Engineer: A phenylalanine, flanked by others on the same strand, sits at the center of this site on a putative anthocyanidin 3-O-glucoside 2''-O-glucosyltransferase from fabids.

The target sequence, possibly a single domain, is: MSDQTPHIALYTWFAMGHLTAYLHISNKLAERGHKISFLPLKTQSKLQHYNLHPHLITFIPLDVPRVDGLPLGTETTADIPLSLGSLLATAMDLTRPQIEQYLLKLKPDFVFFDFSNWLPDLLRQLGN

The starting minibinder, of 63 residues, is: MMTAREMQRALMDAARASGKLRVLGVSRITDDGVRIILYDPSLEGDPDAVYPLAIVTEHPDPN

Co-folded model of the target and the binder:
């Protein structure tokens, strides 16, 4: 029988408030049996301490691409002044090739996202 | 296989159960996707308080 609990991938804006809130939501979804691929930033592995279901919620860290004007090592809005937020948004858009590779590998049933408006077009392209 | 509507309900229920977020509403973004507008009341006045989380499926419902 192929009736399995759906696999969800979460790809969220690079803010600690968003990441933390979505991890709490992931814990509740895992209580329902969902497998979750959570895509945090590379150095944010400490969020794993809030993962109540490590057998169902897998962290897949993202590398934040270099963007001119963005300090080296920047991953979230907590690392920069508000005025540089648009550069971080640019860096997020540049993760599209990483996201494509992960989606091809993981084949989630659902993708949850909040700011990457290119994701629906990518998913449609991959579902062809 | 869970439908997009069923997943939407599951997400809304999970958000409410977290005890941190409120569901403000739902809007459609594509033929196969919806956006659920979440709000963190602890961040009142902060532009990051609103979380417009979208759900998109890679597989349409079978006939």

How do they meet?

Analyst: All structures and outcomes here are computed predictions, with binding judged by a model's rating of the interface and never measured. That phenylalanine is target Phe112. The binder's third strand pairs with the strand carrying it, while the binder's first helix lies across it and reaches target Ile25 and Leu29.

Engineer: The first step substitutes Y51N and A54E in the binder's third strand. What happens?

Analyst: It comes out behind in the prediction, so the start remains the incumbent. Binder Tyr51 lies against target His18, Ala21 and Tyr22 and hydrogen-bonds to the Gly17 backbone, while binder Ala54 pairs with target Phe113. The variant has no reliable placement, and neither substitution can be singled out.

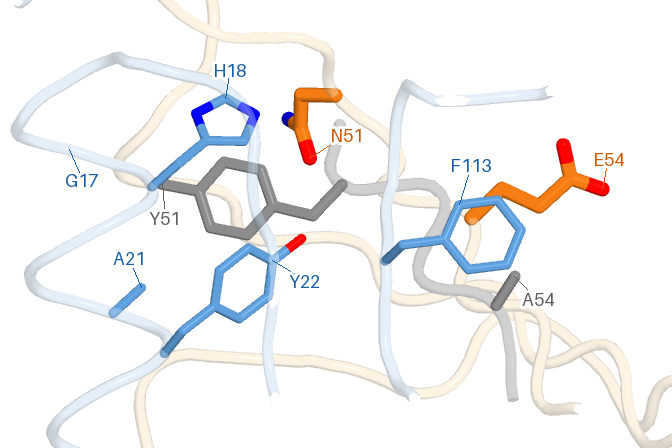
Y51N and A54E, overlaid on the earlier pose near target His18, Tyr22 and Phe113, with old side chains gray, new ones orange and target residues blue. The close-ups each come from a single predicted structure, whose polar contacts are dashed; some don't hold up in repeat predictions, and the text doesn't count them.

Engineer: What about M7S and L11I, in the first helix?

Analyst: The calculation disfavors them. Binder Met7 nestles among target Pro6, Ile8, Phe110 and Phe112, and binder Leu11 also touches Phe112. Serine is probably too short and polar for that patch, though the variant's pose is too uncertain to confirm it.

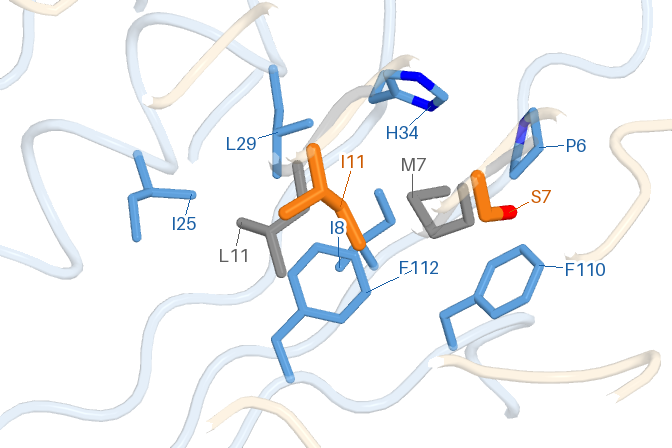
M7S and L11I near target Pro6, Ile8, Phe110 and Phe112.

Engineer: And I55W, on the third strand?

Analyst: The prediction is level, and the incumbent stays. Tryptophan rests on target Phe110 and Phe112 as isoleucine does, suggesting room for a larger hydrophobic group but no reward for it.

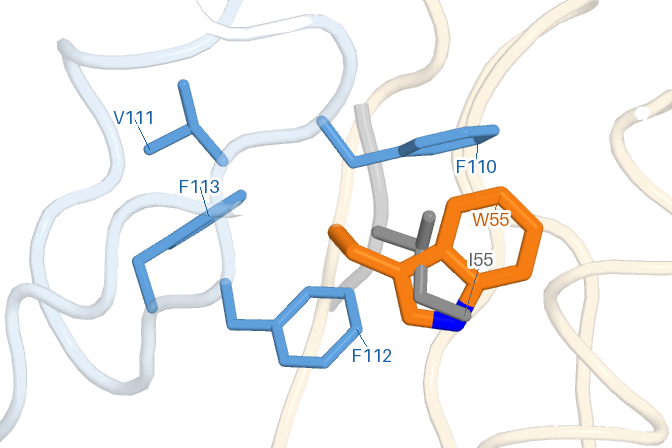
I55W beside target Phe110 and Phe112.

Engineer: How do the loop substitutions L21F and D48L fare?

Analyst: They tie with the incumbent by the score. Binder Phe21 keeps leucine's contacts with target Ala21 and Ile25. Binder Asp48 only grazes target Trp13, and its replacement finds no lasting partner.

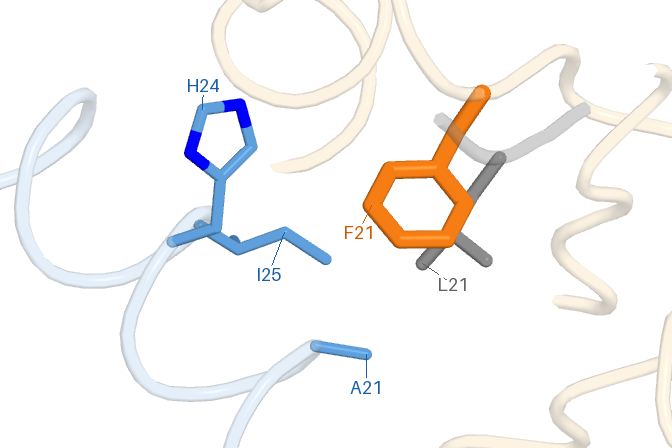
L21F near target Ala21, His24 and Ile25.

Engineer: What about L21I alone?

Analyst: Expected affinity is essentially unchanged. Isoleucine also covers target Ala21 and Ile25, so this helical surface seems to accept several hydrophobic shapes.

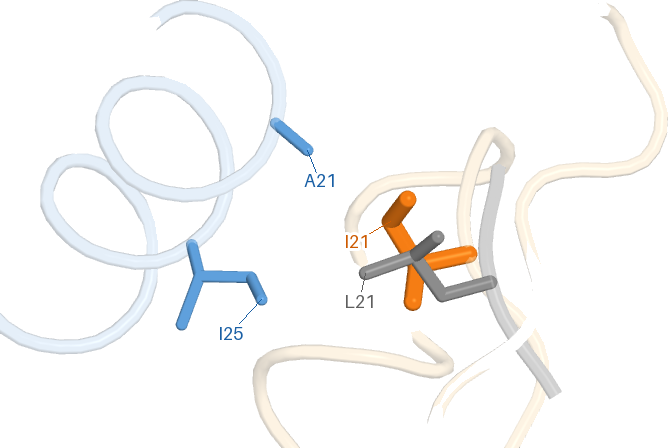
L21I beside target Ala21 and Ile25.

Engineer: The next step pairs G33V, on the second strand, with A54N.

Analyst: The pair comes out ahead in the prediction and becomes the incumbent. Binder Val33 reaches target Pro120, where glycine offers no side chain. Binder Asn54 keeps the strand pairing with target Phe113 and adds a hydrogen bond to its backbone. Either addition could explain the gain.

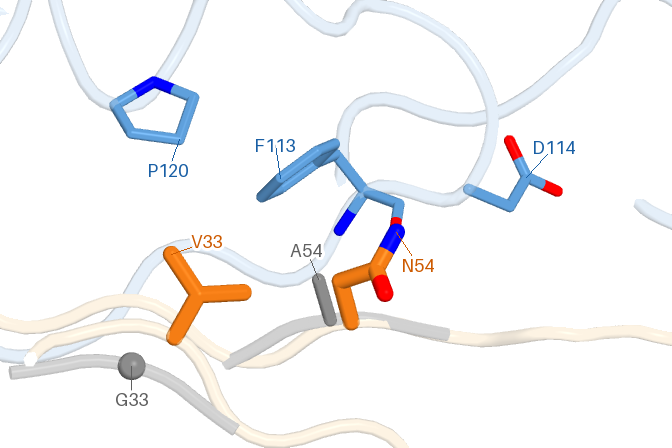
G33V and A54N near target Phe113, Asp114 and Pro120.

Engineer: From there, what do M7L and N54T do?

Analyst: They are expected to reduce affinity greatly. No dependable pose emerges. Branched leucine may fit around target Ile8 and Phe110 less well than flexible methionine, or threonine may miss asparagine's extra hydrogen bond.

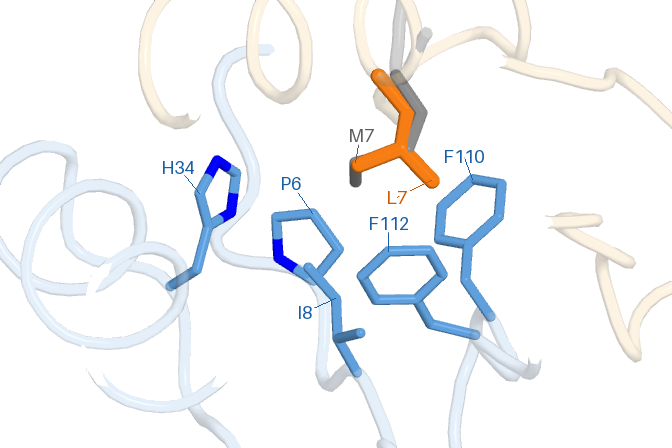
M7L among target Pro6, Ile8, Phe110 and Phe112.

Engineer: And M7A, A10L and I55A together?

Analyst: That variant is inferior by the score. Binder Ala7 retains only target Phe110, and binder Ala55 only target Phe112. Leu10, in the binder's first helix, reaches target His34 and Phe110, but apparently cannot replace the hydrophobic coverage lost.

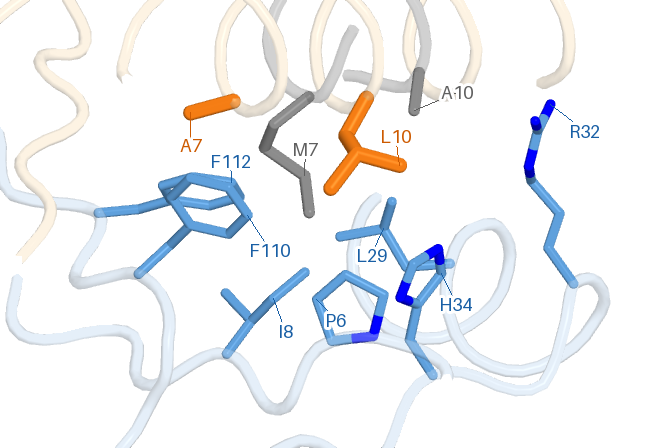
M7A and A10L near target Ile8, His34, Phe110 and Phe112.

Engineer: What if A10L comes with the loop substitution D32Y?

Analyst: The calculation has no real preference, so neither is kept. Binder Leu10 settles against target Leu29, Arg32 and His34, while replacing binder Asp32 removes a salt bridge to target Arg124. The effects may cancel, or both may be small.

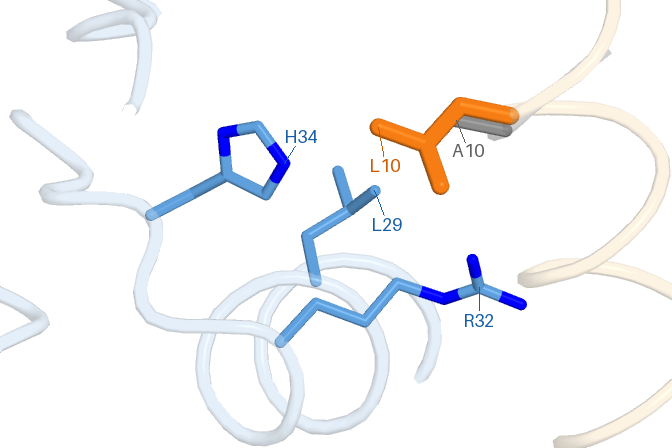
A10L beside target Leu29, Arg32 and His34.

Engineer: How about D32N with Y51P?

Analyst: This step falls far behind in the prediction, with no trustworthy pose. Asparagine lacks the charge that pairs with target Arg124. Proline removes the ring lying against target His18 and Tyr22 and, lacking a backbone NH, may distort the binder's strand.

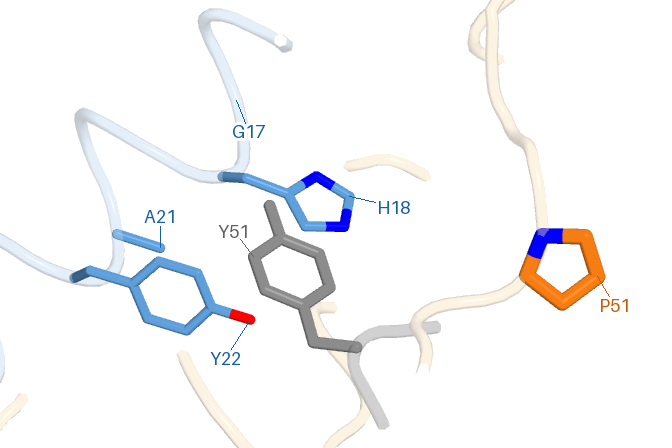
Y51P overlaid on the earlier pose near target Gly17, His18, Ala21 and Tyr22.

Engineer: Back in the helix, what about A10I and L11N?

Analyst: The calculation strongly disfavors them. Binder Ala10 only brushes target Leu29 and Arg32, but binder Leu11 sits on target Phe112. Burying a polar amide there is a plausible cost, though the variant cannot be placed reliably and isoleucine may contribute.

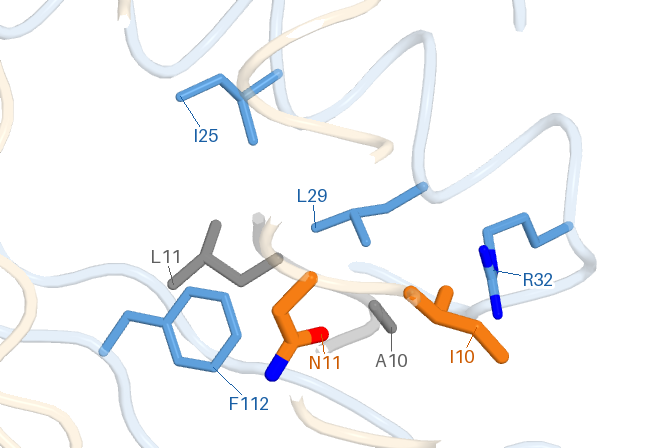
A10I and L11N overlaid on the earlier pose near target Leu29, Arg32 and Phe112.

Engineer: And S18R, further along that helix?

Analyst: It is even by the score and is not carried forward. Serine touches target His24, whereas arginine lies against target Lys28. Binder Ala14 and Ala15 gain backbone hydrogen bonds to that histidine, without a net benefit.

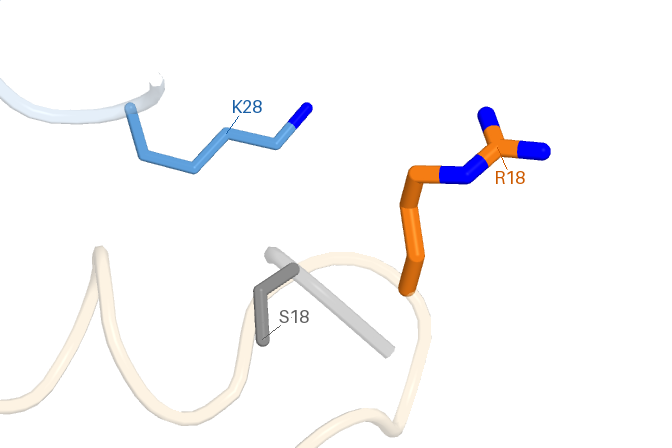
S18R beside target Lys28.

Engineer: What follows from L11R, L53Y and N54H?

Analyst: The variant is far inferior by the score, and its pose is unresolved. Binder Leu11 and Leu53 both cover target Phe112, where a charge or a bulkier polar ring may fit poorly. Histidine may also forfeit asparagine's extra bond to target Phe113.

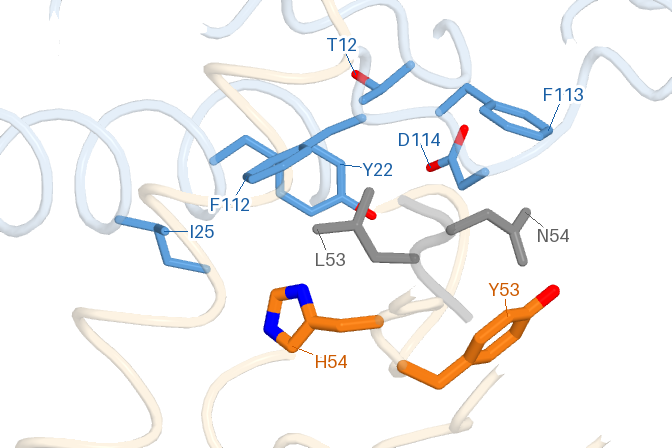
L53Y and N54H overlaid on the earlier pose near target Tyr22, Phe112 and Phe113.

Engineer: What does Y51T do alone?

Analyst: It is expected to enhance affinity greatly, and becomes the incumbent. Threonine gives up the hydrogen bond to target Gly17 but still touches His18, Ala21 and Tyr22. The backbones of binder Val50 and Pro52 now hydrogen-bond to target His18 and Tyr22 respectively, and binder Leu38 meets target Ile25, though some packing elsewhere is lost. A compact residue suited to strands probably lets the binder settle closer to this helix.

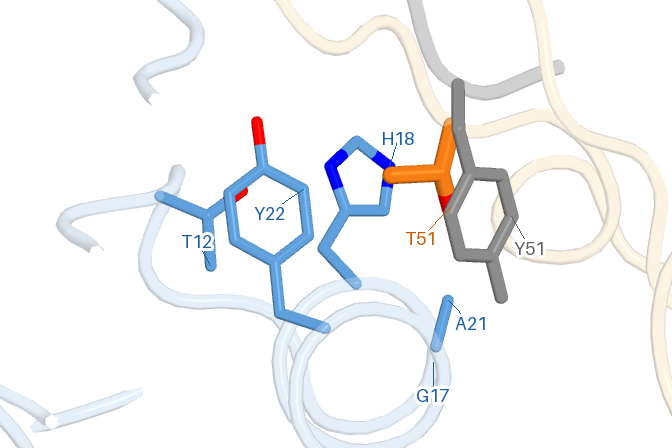
Y51T near target Gly17, His18, Ala21 and Tyr22.

Engineer: Next are A14G, D32T and D48N.

Analyst: They come out behind in the prediction. Binder Asn48 adds a contact with target Ala15, but binder Thr32 loses the salt bridge to target Arg124, and binder Gly14 leaves target Leu29. Glycine may also loosen the helix; these costs cannot be separated.

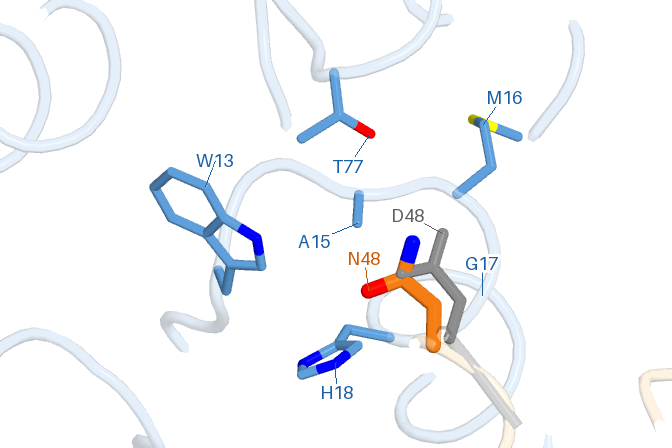
D48N near target Trp13, Ala15 and His18.

Engineer: What about T57R, at the end of the third strand?

Analyst: The prediction hardly moves, so the incumbent stands. Threonine has no steady partner in this design, and arginine reaches target Phe110, but contacts shift elsewhere, including the binder's helix losing packing on target Ile25.

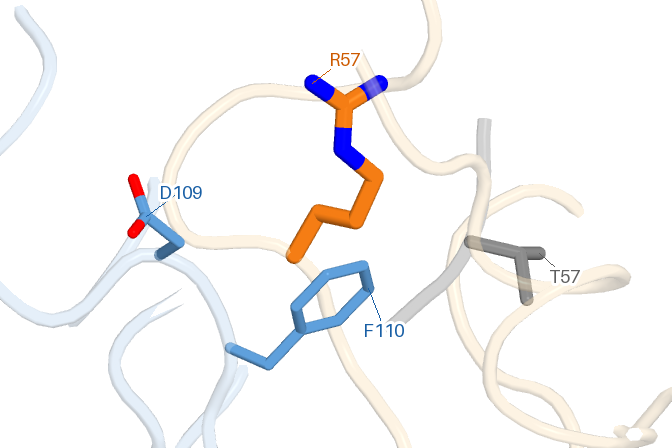
T57R beside target Asp109 and Phe110.

Engineer: And T57R combined with L11A and E58R?

Analyst: The calculation favors this combination, and all three enter the incumbent. Binder Glu58 has no stable contact, whereas Arg58 lies along the target loop from Lys107 to Asp109, with hydrogen bonds to its backbone and a salt bridge to Asp109. Binder Arg57 touches target Phe110, and binder Ala11 keeps target Phe112 while losing Ile25. Complementary charge is an attractive explanation, but E58R is never tested alone.

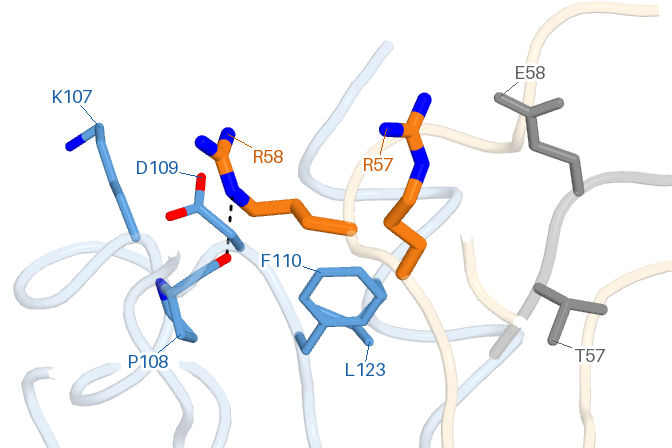
T57R and E58R near target Lys107, Pro108, Asp109 and Phe110.

Engineer: How do V26S, I29L and T51V compare?

Analyst: They are on a par by the score and are not adopted. Binder positions 26 and 29, on the first strand, make no lasting target contact either way. Binder Val51 touches target His18, Ala21 and Tyr22 as threonine does, suggesting that shape matters more than the hydroxyl.

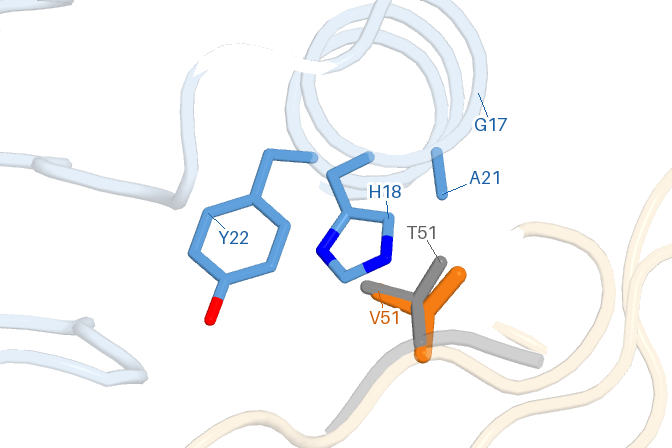
T51V near target His18, Ala21 and Tyr22.

Engineer: What about I55E?

Analyst: It is expected to reduce affinity sharply. Glutamate loses isoleucine's contacts with target Phe110 and Phe112, and the binder adopts a different pose. Burying a carboxylate against those aromatic rings is probably too costly.

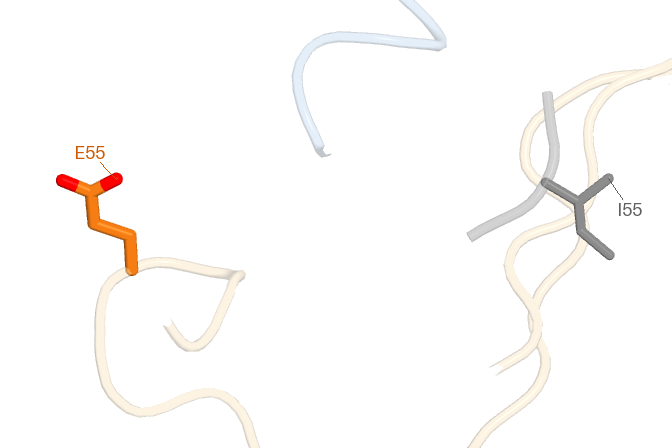
I55E, with the old binder overlaid on the new pose and no target residue near enough to draw.

Engineer: Which design is best overall?

Analyst: The incumbent carrying L11A, G33V, Y51T, A54N, T57R and E58R. It comes out far ahead of the start in the prediction, with a confidently modelled interface.

Its sequence is: MMTAREMQRAAMDAARASGKLRVLGVSRITDDVVRIILYDPSLEGDPDAVTPLNIVRRHPDPN

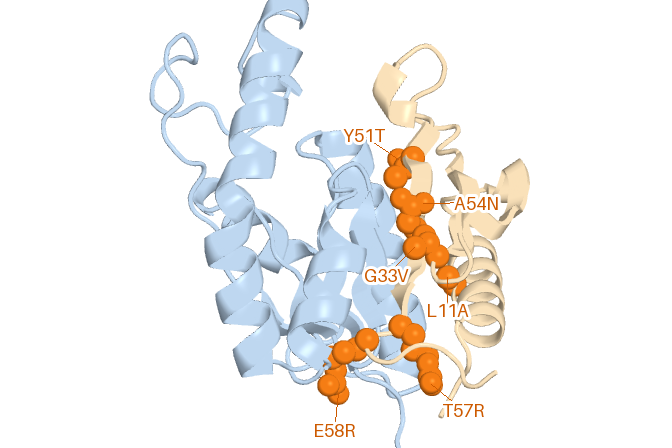
The final complex, with the target pale blue, the binder pale orange and side chains that differ from the start as orange spheres.

Engineer: So what does this target want from a binder?

Analyst: The predictions favor a strand that pairs with target Val111 and Phe113, plus hydrophobic cover over the Phe110 and Phe112 patch from binder Met7, Leu53 and Ile55. Binder position 55 also accepts tryptophan, and position 21 takes leucine, isoleucine or phenylalanine. Against the target helix, they favor a small branched residue, threonine or valine, at binder position 51. At the edges they favor binder Val33 by target Pro120, binder Asn54 by target Phe113 and binder Arg58 by target Asp109, although each arrives with other substitutions.

The clearest thing to avoid is a negative charge at binder position 55. With less certainty, since the substitutions come in groups, the predictions also disfavor replacing binder Met7, putting asparagine or arginine at position 11, and putting asparagine or proline at position 51.